The target is an Ig-like domain-containing protein from an unclassified Rhodococcus.

Target sequence, possibly a single domain of the protein: MPTTTTTAPTTTPPPVTTTSEAPPPPPVEPPPPVAEPQTTYAAIGGAYYFTSPDGLFQCGIVPLSSRTEAGCQGTTTPVPPRPDDCMINWGNGIRVTNDGPAAFMCSGGVVYTSGGESMDPPLAVGATIAEGGYTCTSAENGISCANDATGHGFRIAPDSNEIY

Starting nanobody, numbered sequentially along the chain: EVQLVESGGGLVQAGGSLGLSCSASGLTVSTNVNGWYRQAPGKQREFVARIFTDGFTVYADTVKGRFTISRDNAKNTVYLQMNSLKPEDTAVYYCSSISSSGESYWGQGTLVTVSS

Here is the predicted structure of the unmutated complex.
Amino acid sequence: MPTTTTTAPTTTPPPVTTTSEAPPPPPVEPPPPVAEPQTTYAAIGGAYYFTSPDGLFQCGIVPLSSRTEAGCQGTTTPVPPRPDDCMINWGNGIRVTNDGPAAFMCSGGVVYTSGGESMDPPLAVGATIAEGGYTCTSAENGISCANDATGHGFRIAPDSNEIY
Amino acid sequence: EVQLVESGGGLVQAGGSLGLSCSASGLTVSTNVNGWYRQAPGKQREFVARIFTDGFTVYADTVKGRFTISRDNAKNTVYLQMNSLKPEDTAVYYCSSISSSGESYWGQGTLVTVSS
């Protein structure tokens, strides 16, 4: 590829950039709750992927051949004792499926990712995503997901979790 | 025998308010995760609101700012206050209660009709 040494053209008249002073500063009201993200996510392979606002949890609502599941992966405490049949990483996330309560995961790596070069878009605090019969909600203290047909679900944060 | 009994449903004009109650017996609401769901005819059940054991609450986007879930542990009752009602809020509303051991209980539902 040719190396270009680019001299910027100087044909522009003297810079007349008016400093638009839109100095909008009185921070007396609380910041808006930042409704910038919509709750709409584009499906990737039929799945919906998102992260917690702090980037600590990677989550998804993922169709499988026989059913859909929802889950989040990230470091959380406490973690229940490792079951005998888990030979790989234990307790690095929680998922809920069509049947029964949510459960901690036995996983060899991150499964709730679109696999893109960037982390999946964060679900803004207070927002929800409802797809495939599951509803996931973002809060300041973590993510919760539930199966809307059964009511079972989980809440996951770095220092707490709740399975129901 | 566990029972969850919803009450407070009925017919209300758009823009109005309605309060739902879910009285529990045979379980303790303060130690369970409690929720409200709704189902309109021909549609799947959808999440409305949830209150966790520590009192934290979450809402569906469609009701946020208009609905409030609460509980009274002394009365063993969960509530849903619905304000600024719209015709699209018309549905059968169900309460749910789920124990830490994963036992799942549902009420029979109460009909809310919002007329335009």
């Amino acid at each position: 590829m040719p190396t270009t040494t680019t001299t910027a053209p100087t044909t522009t008249p003297p810079p007349v950039t008016t400093t638009s002073e839109a100095p909008p500063p009185p921070p007396v009201e609380p910041p808006p709750p930042v409704a910038e993200p919509q709750t709409t996510y584009a499906a990737i392979g039929g799945a919906y992927y998102f992260t917690s606002p702090d980037g600590l949890f990677q989550c998804g609502i993922v169709p499988l051949s026989s059913r859909t599941e929802a889950g989040c992966q990230g470091t959380t405490t406490p973690v229940p004792p490792r079951p005998d049949d888990c030979m790989i990483n234990w307790g690095n996330g929680i998922r809920v499926t069509n049947d029964g309560p949510a459960a901690f995961m036995c996983s060899g790596g991150v499964v709730y990712t679109s696999g893109g070069e960037s982390m999946d878009p964060p679900l803004a605090v207070g927002a929800t995503i409802a797809e495939g019969g599951y509803t996931c909600t973002s809060a300041e203290n973590g993510i919760s997901c539930a199966n809307d047909a059964t009511g079972h679900g989980f809440r996951i944060a770095p220092d707490s979790n709740e399975i129901y | 025998e566990v029972q969850l009994v919803e009450s407070g449903g009925g017919l209300v004009q758009a823009g109005g308010s309605l309060g739902l109650s879910c009285s529990a017996s045979g379980l303790t609401v303060s130690t369970n995760v409690n929720g409200w769901y709704r189902q309109a005819p021909g549609k799947q059940r959808e999440f409305v609101a949830r209150i966790f054991t520590d009192g934290f609450t979450v809402y569906a986007d469609t009701v946020k700012g208009r609905f409030t879930i609460s509980r009274d542990n002394a009365k063993n009752t969960v509530y849903l206050q619905m304000n600024s009602l719209k015709p699209e809020d018309t549905a059968v509303y169900y309460c749910s209660s789920i124990s830490s051991s994963g036992e799942s209980y549902w009420g029979q539902g109460t009909l809310v009709t919002v007329s335009s």

Every structure and every statement about binding here comes from a prediction, not a measurement.

The first candidate is F56→E, in the binder's CDR2, where the phenylalanine rests against target A139 and R155. In this variant, the predicted bond with the target is weaker than in the starting design, which remains the current lead. No reliable pose emerges. A glutamate might pair with the arginine, but that apparently cannot make up for the lost ring.

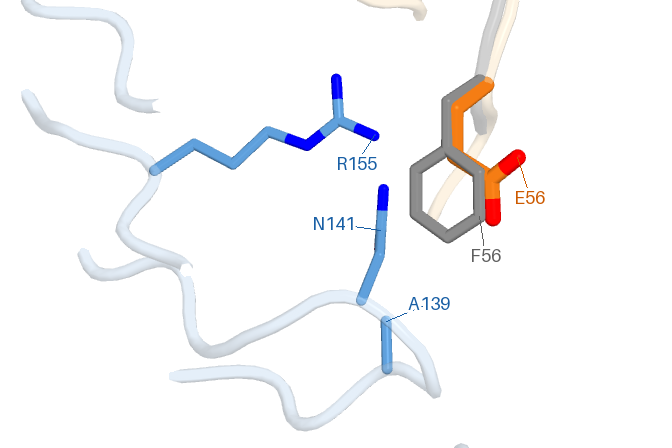
F56→E overlaid on the starting pose near target A139, N141 and R155, with the old side chain gray, the new one orange and target residues blue. The close-ups each come from a single predicted structure, whose polar contacts are dashed; the text goes by what most predictions agree on, which may be fewer bonds.

Also in CDR2, T53→L replaces a threonine that hydrogen-bonds to target E162. Following this mutation, predicted binding is reduced, and the model cannot place the binder with confidence. Leucine has no hydroxyl to offer the carboxylate, which is the likely cost.

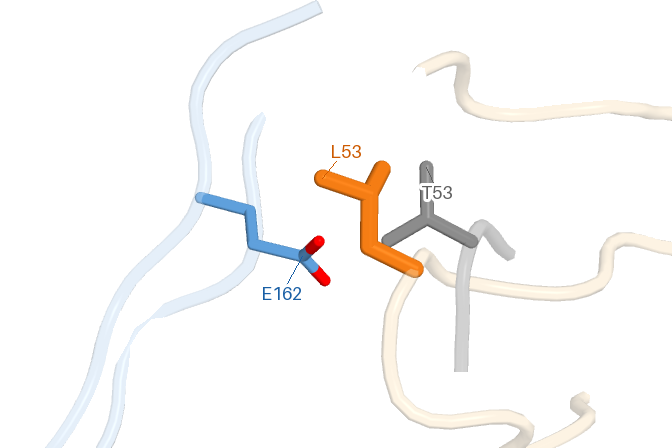
T53→L beside target E162.

F56→D puts a short acid in place of the ring that lies on target A139 and R155. The complex is likely much looser than with the current lead, and its geometry is uncertain. Both acids do poorly, which suggests that this spot needs a broad packing surface more than a countercharge.

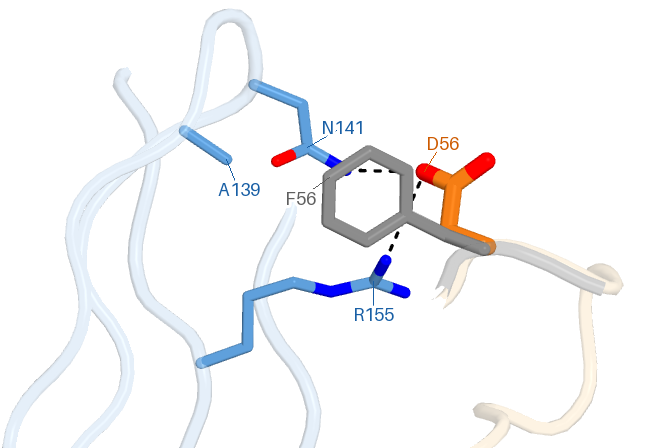
F56→D with target A139, N141 and R155.

F52→V changes another CDR2 phenylalanine, this one lying against R155 and Y164 on the target's strands. The modelled bond is far weaker than in the current lead, with no dependable pose. Valine is still hydrophobic, but it probably cannot span the two long target side chains.

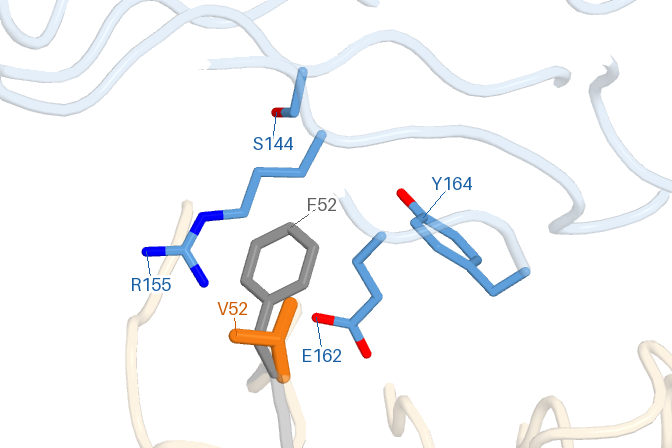
F52→V overlaid on the lead's pose, near target R155, E162 and Y164.

In CDR3, I98→L alters a residue that sits against target G151, H152 and Y164. Predicted binding is enhanced, and this candidate becomes the current lead. The leucine touches the same residues, so the contacts alone don't explain the gain. Moving the branch one carbon farther from the backbone may let it settle better against the glycine and the neighbouring rings.

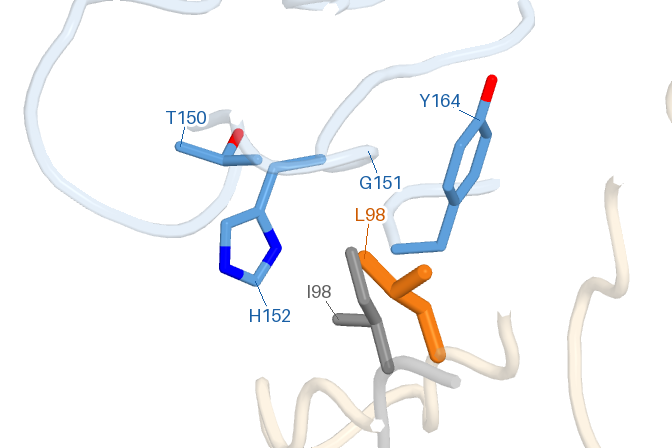
I98→L with target T150, G151, H152 and Y164.

With L98 carried forward, E103→D shortens a CDR3 residue that has no lasting contact with the target. The complex is likely about as tight as with the current lead, and the mutation is not kept. The aspartate also stays clear of the target, which probably explains the indifference. Elsewhere, binder D61 picks up a contact with target A127, to no evident benefit.

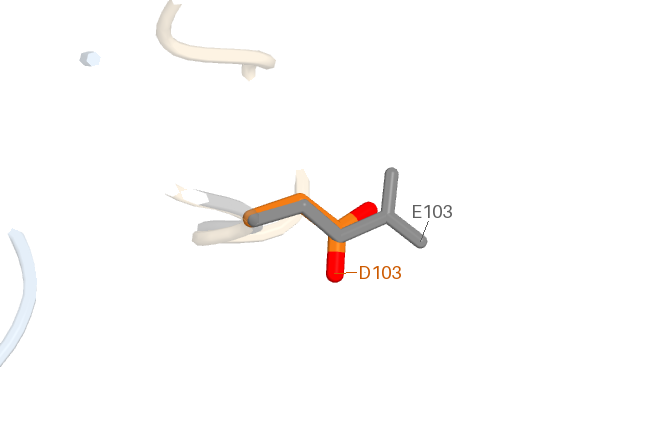
E103→D, with no target residue close enough to draw.

V33→Y enlarges a CDR1 residue that touches target Y164. In this variant, the predicted bond is much weaker than in the current lead, and no convincing pose is found. Binder R50, F52 and L98 already gather around that target tyrosine, so there may be no room for another ring.

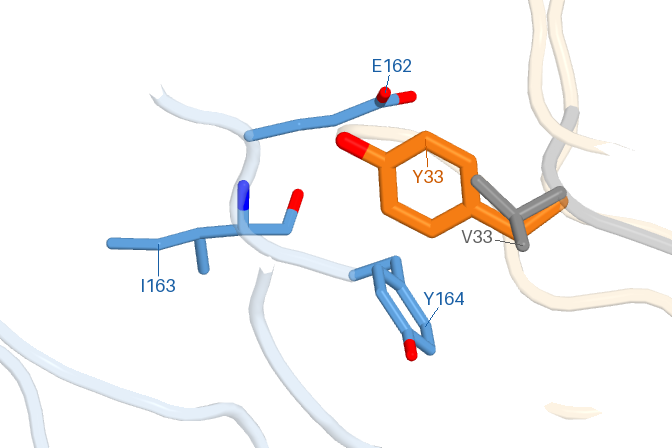
V33→Y overlaid on the lead's pose, near target E162, I163 and Y164.

F56→Y adds a hydroxyl to the CDR2 ring that contacts target A139 and R155. Following the change, computed binding is reduced. The tyrosine keeps A139 but trades R155 for N141, and binder D54 loses its salt bridge to R155. Unlike the acids, it supports a defined pose, so a ring seems useful here, though the polar tip may seat it less well.

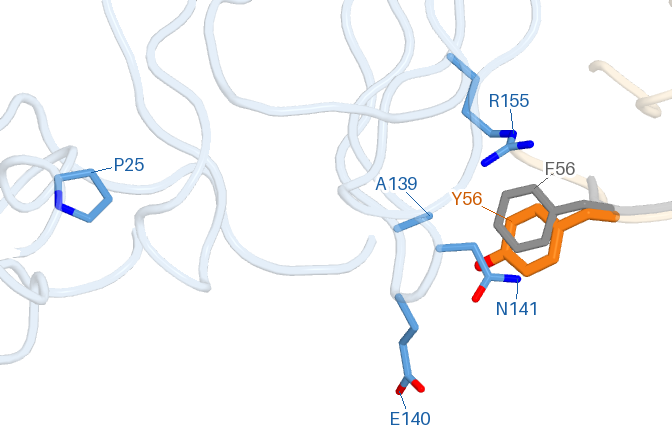
F56→Y with target A139, E140, N141 and R155.

L98→F sets an aromatic ring where the CDR3 leucine meets target G151, H152 and Y164. The resulting complex is likely far looser than with the current lead. The ring keeps those partners and reaches T150 as well, but other contacts give way. Binder Y37 leaves target D148, binder D61 loses a hydrogen bond to target T128, and binder S104 loses its bond to the T150 backbone. The extra bulk probably props the two surfaces apart.

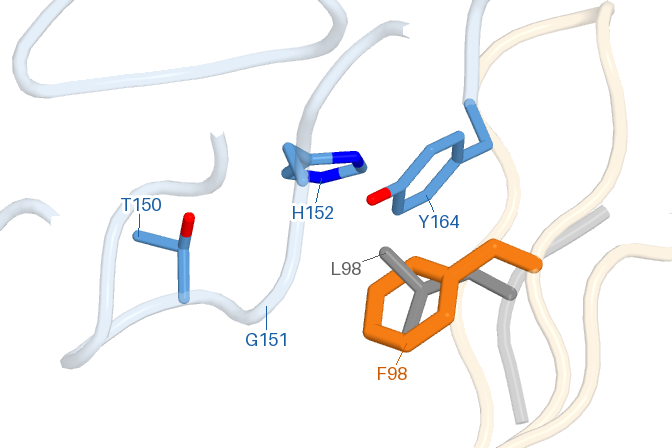
L98→F with target T150, G151, H152 and Y164.

F52→S swaps the CDR2 ring on target R155 and Y164 for a small polar group. The predicted bond is much weaker than in the current lead, and the binder's position is unresolved. As with valine, the likely trouble is the loss of a flat face for the arginine and tyrosine to lie against.

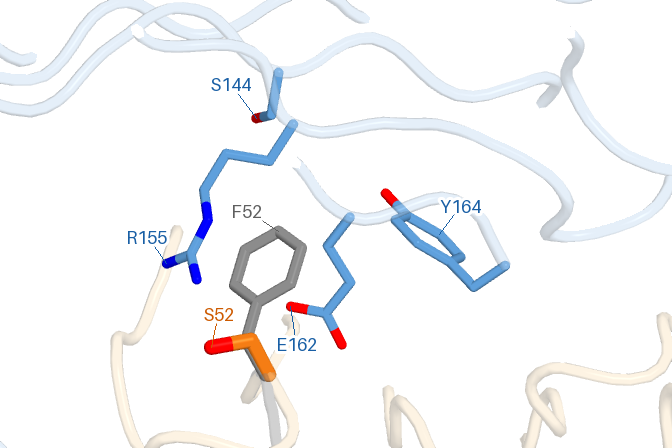
F52→S overlaid on the lead's pose, near target S144, R155 and Y164.

F52→W offers the same target residues, R155 and Y164, a larger ring system. Modelled binding is sharply reduced, again without a trustworthy pose. Aromatic character is evidently not enough, and the indole may be too wide for the space that phenylalanine fills.

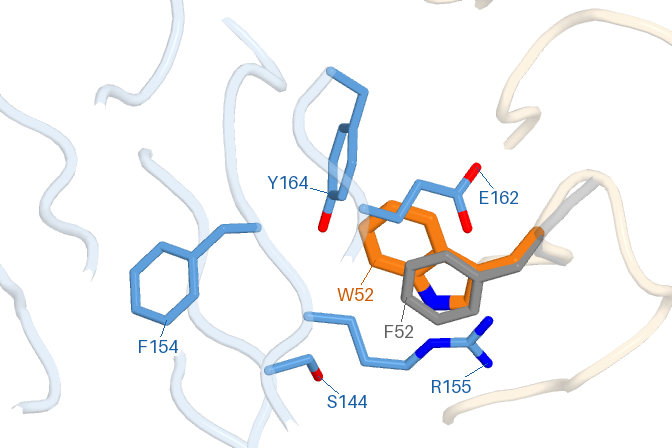
F52→W overlaid on the lead's pose, near target F154, R155, E162 and Y164.

T53→W replaces the CDR2 threonine, which in the current lead both hydrogen-bonds to target E162 and nestles against it. The complex is likely much looser, and no clear arrangement is predicted. Like leucine, tryptophan removes the hydroxyl and brings a largely nonpolar mass up to a charged group, and its greater size may add crowding.

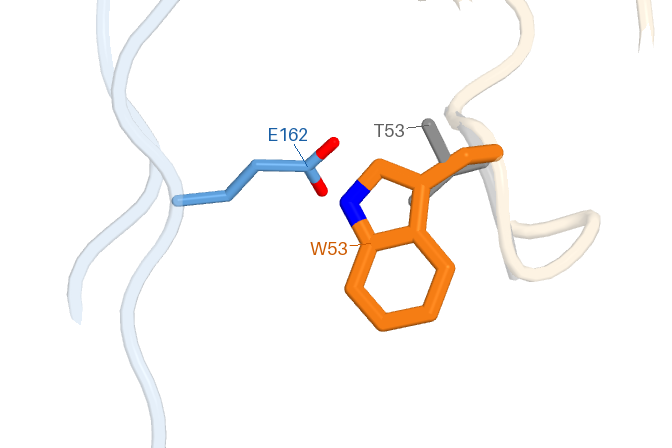
T53→W overlaid on the lead's pose, beside target E162.

G55→T adds a side chain at a CDR2 position that makes no consistent contact with the target. In this variant, the bond is predicted to be far weaker than in the current lead, and the pose is uncertain. No lost contact accounts for this. Glycine allows backbone angles that threonine resists, so the mutation may distort the turn that presents binder residues 52 to 56.

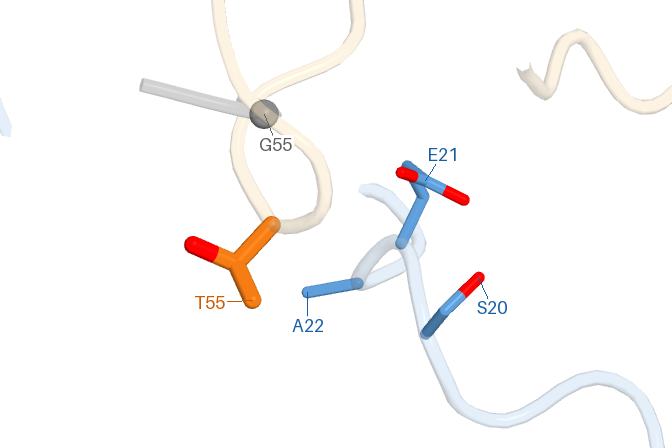
G55→T overlaid on the lead's pose, near target S20, E21 and A22.

L98→R brings a long, charged side chain to the CDR3 position facing target G151, H152 and Y164. Predicted binding is greatly reduced, and the model settles on no reliable complex. The site seems to suit a medium-sized aliphatic group, whereas arginine would add length and bury a charge without an obvious partner.

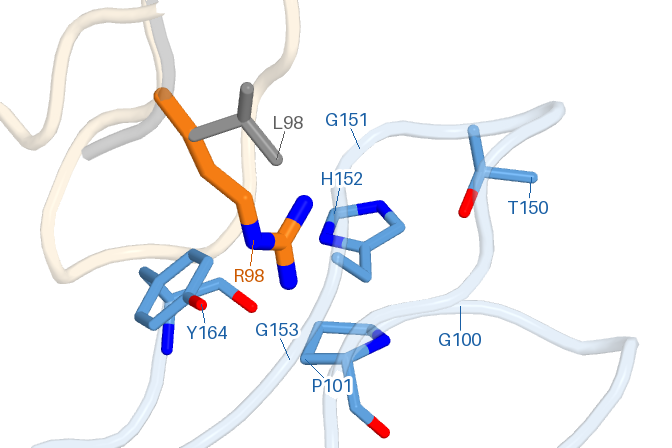
L98→R overlaid on the lead's pose, near target P101, G151, H152 and Y164.

F52→I tries a branched hydrophobe in place of the CDR2 ring on target R155 and Y164. The complex is likely far looser than with the current lead, and its geometry is poorly defined. Taken with valine, serine and tryptophan, this points to a need for both the flatness and the size of phenylalanine.

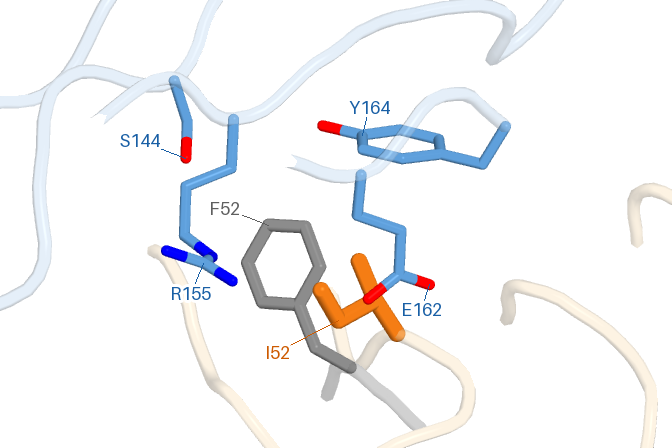
F52→I with target S144, R155, E162 and Y164.

D54→Q neutralizes a CDR2 aspartate that forms a salt bridge with target R155 but also lies near the like charge of target E162. The computed bond is much weaker than in the current lead, with no secure pose. Any relief of repulsion is apparently outweighed. The lost charge may matter, or the short aspartate may help shape the CDR2 turn, and this candidate cannot separate the two.

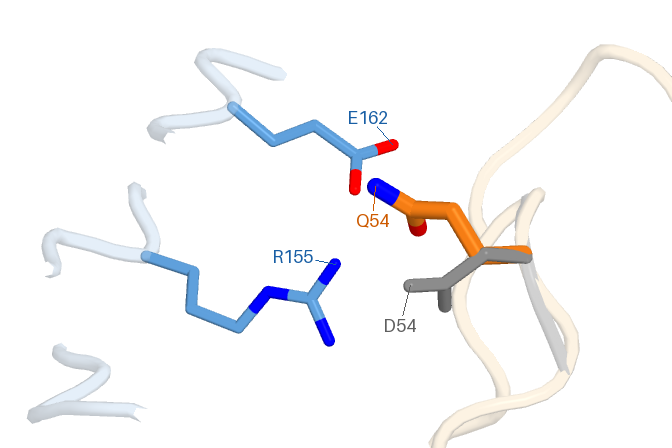
D54→Q overlaid on the lead's pose, between target R155 and E162.

S104→A removes the CDR3 hydroxyl that hydrogen-bonds to the backbone of target T150. Following this mutation, predicted binding is enhanced, and the candidate becomes the current lead. The alanine only grazes target T150 and H152, and the binder shifts on the target. Binder F52 gains a contact with target S144, while binder D54 gives up its salt bridge to R155. Releasing the serine's bond may allow a better overall fit. The result also suggests that D54 contributes something beyond that salt bridge.

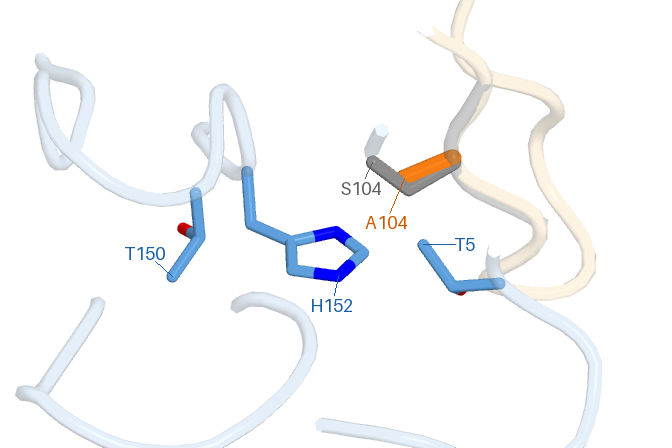
S104→A near target T5, T150 and H152, with the earlier binder overlaid on the variant's pose.

The best design of the run therefore carries I98→L/S104→A. Its interface is modelled with confidence, and it is predicted to bind far better than the starting nanobody.

Its sequence is: EVQLVESGGGLVQAGGSLGLSCSASGLTVSTNVNGWYRQAPGKQREFVARIFTDGFTVYADTVKGRFTISRDNAKNTVYLQMNSLKPEDTAVYYCSSLSSSGEAYWGQGTLVTVSS

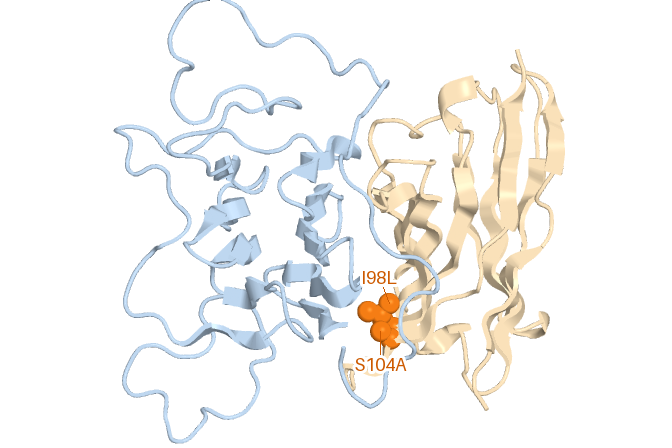
The whole final complex, with the target pale blue, the binder pale orange and the side chains of L98 and A104 as orange spheres.

What the predictions favor on this target is closely fitted packing around its Y164, supplied by binder V33, R50, F52 and L98. Position 52 wants phenylalanine, which also covers target R155 and S144, and neither smaller side chains nor tryptophan substitute for it. Position 98 does best with leucine against target G151 and H152, and position 33 prefers valine to a bulky ring.

In the rest of CDR2, the models favor a small hydrogen-bond donor at 53 for target E162, along with aspartate at 54 and glycine at 55. Phenylalanine is preferred at 56, where it ends up against target N141. In CDR3, alanine is favored over serine at 104, and either acid serves at 103.

The interface also extends through binder positions that were never varied. Y37, F47, V58 and W106 lie against target D148, T135, T137 and T150, respectively, while R45, D61 and K64 hydrogen-bond to target A149, T128 and G126, largely through the target's backbone.

The predictions argue against added bulk at binder 33, 52, 53 or 98, against acids at 56 or arginine at 98, and against disturbing the CDR2 turn. They also caution against protecting every polar contact, since the best design gives up a hydrogen bond and a salt bridge and is still expected to bind more tightly.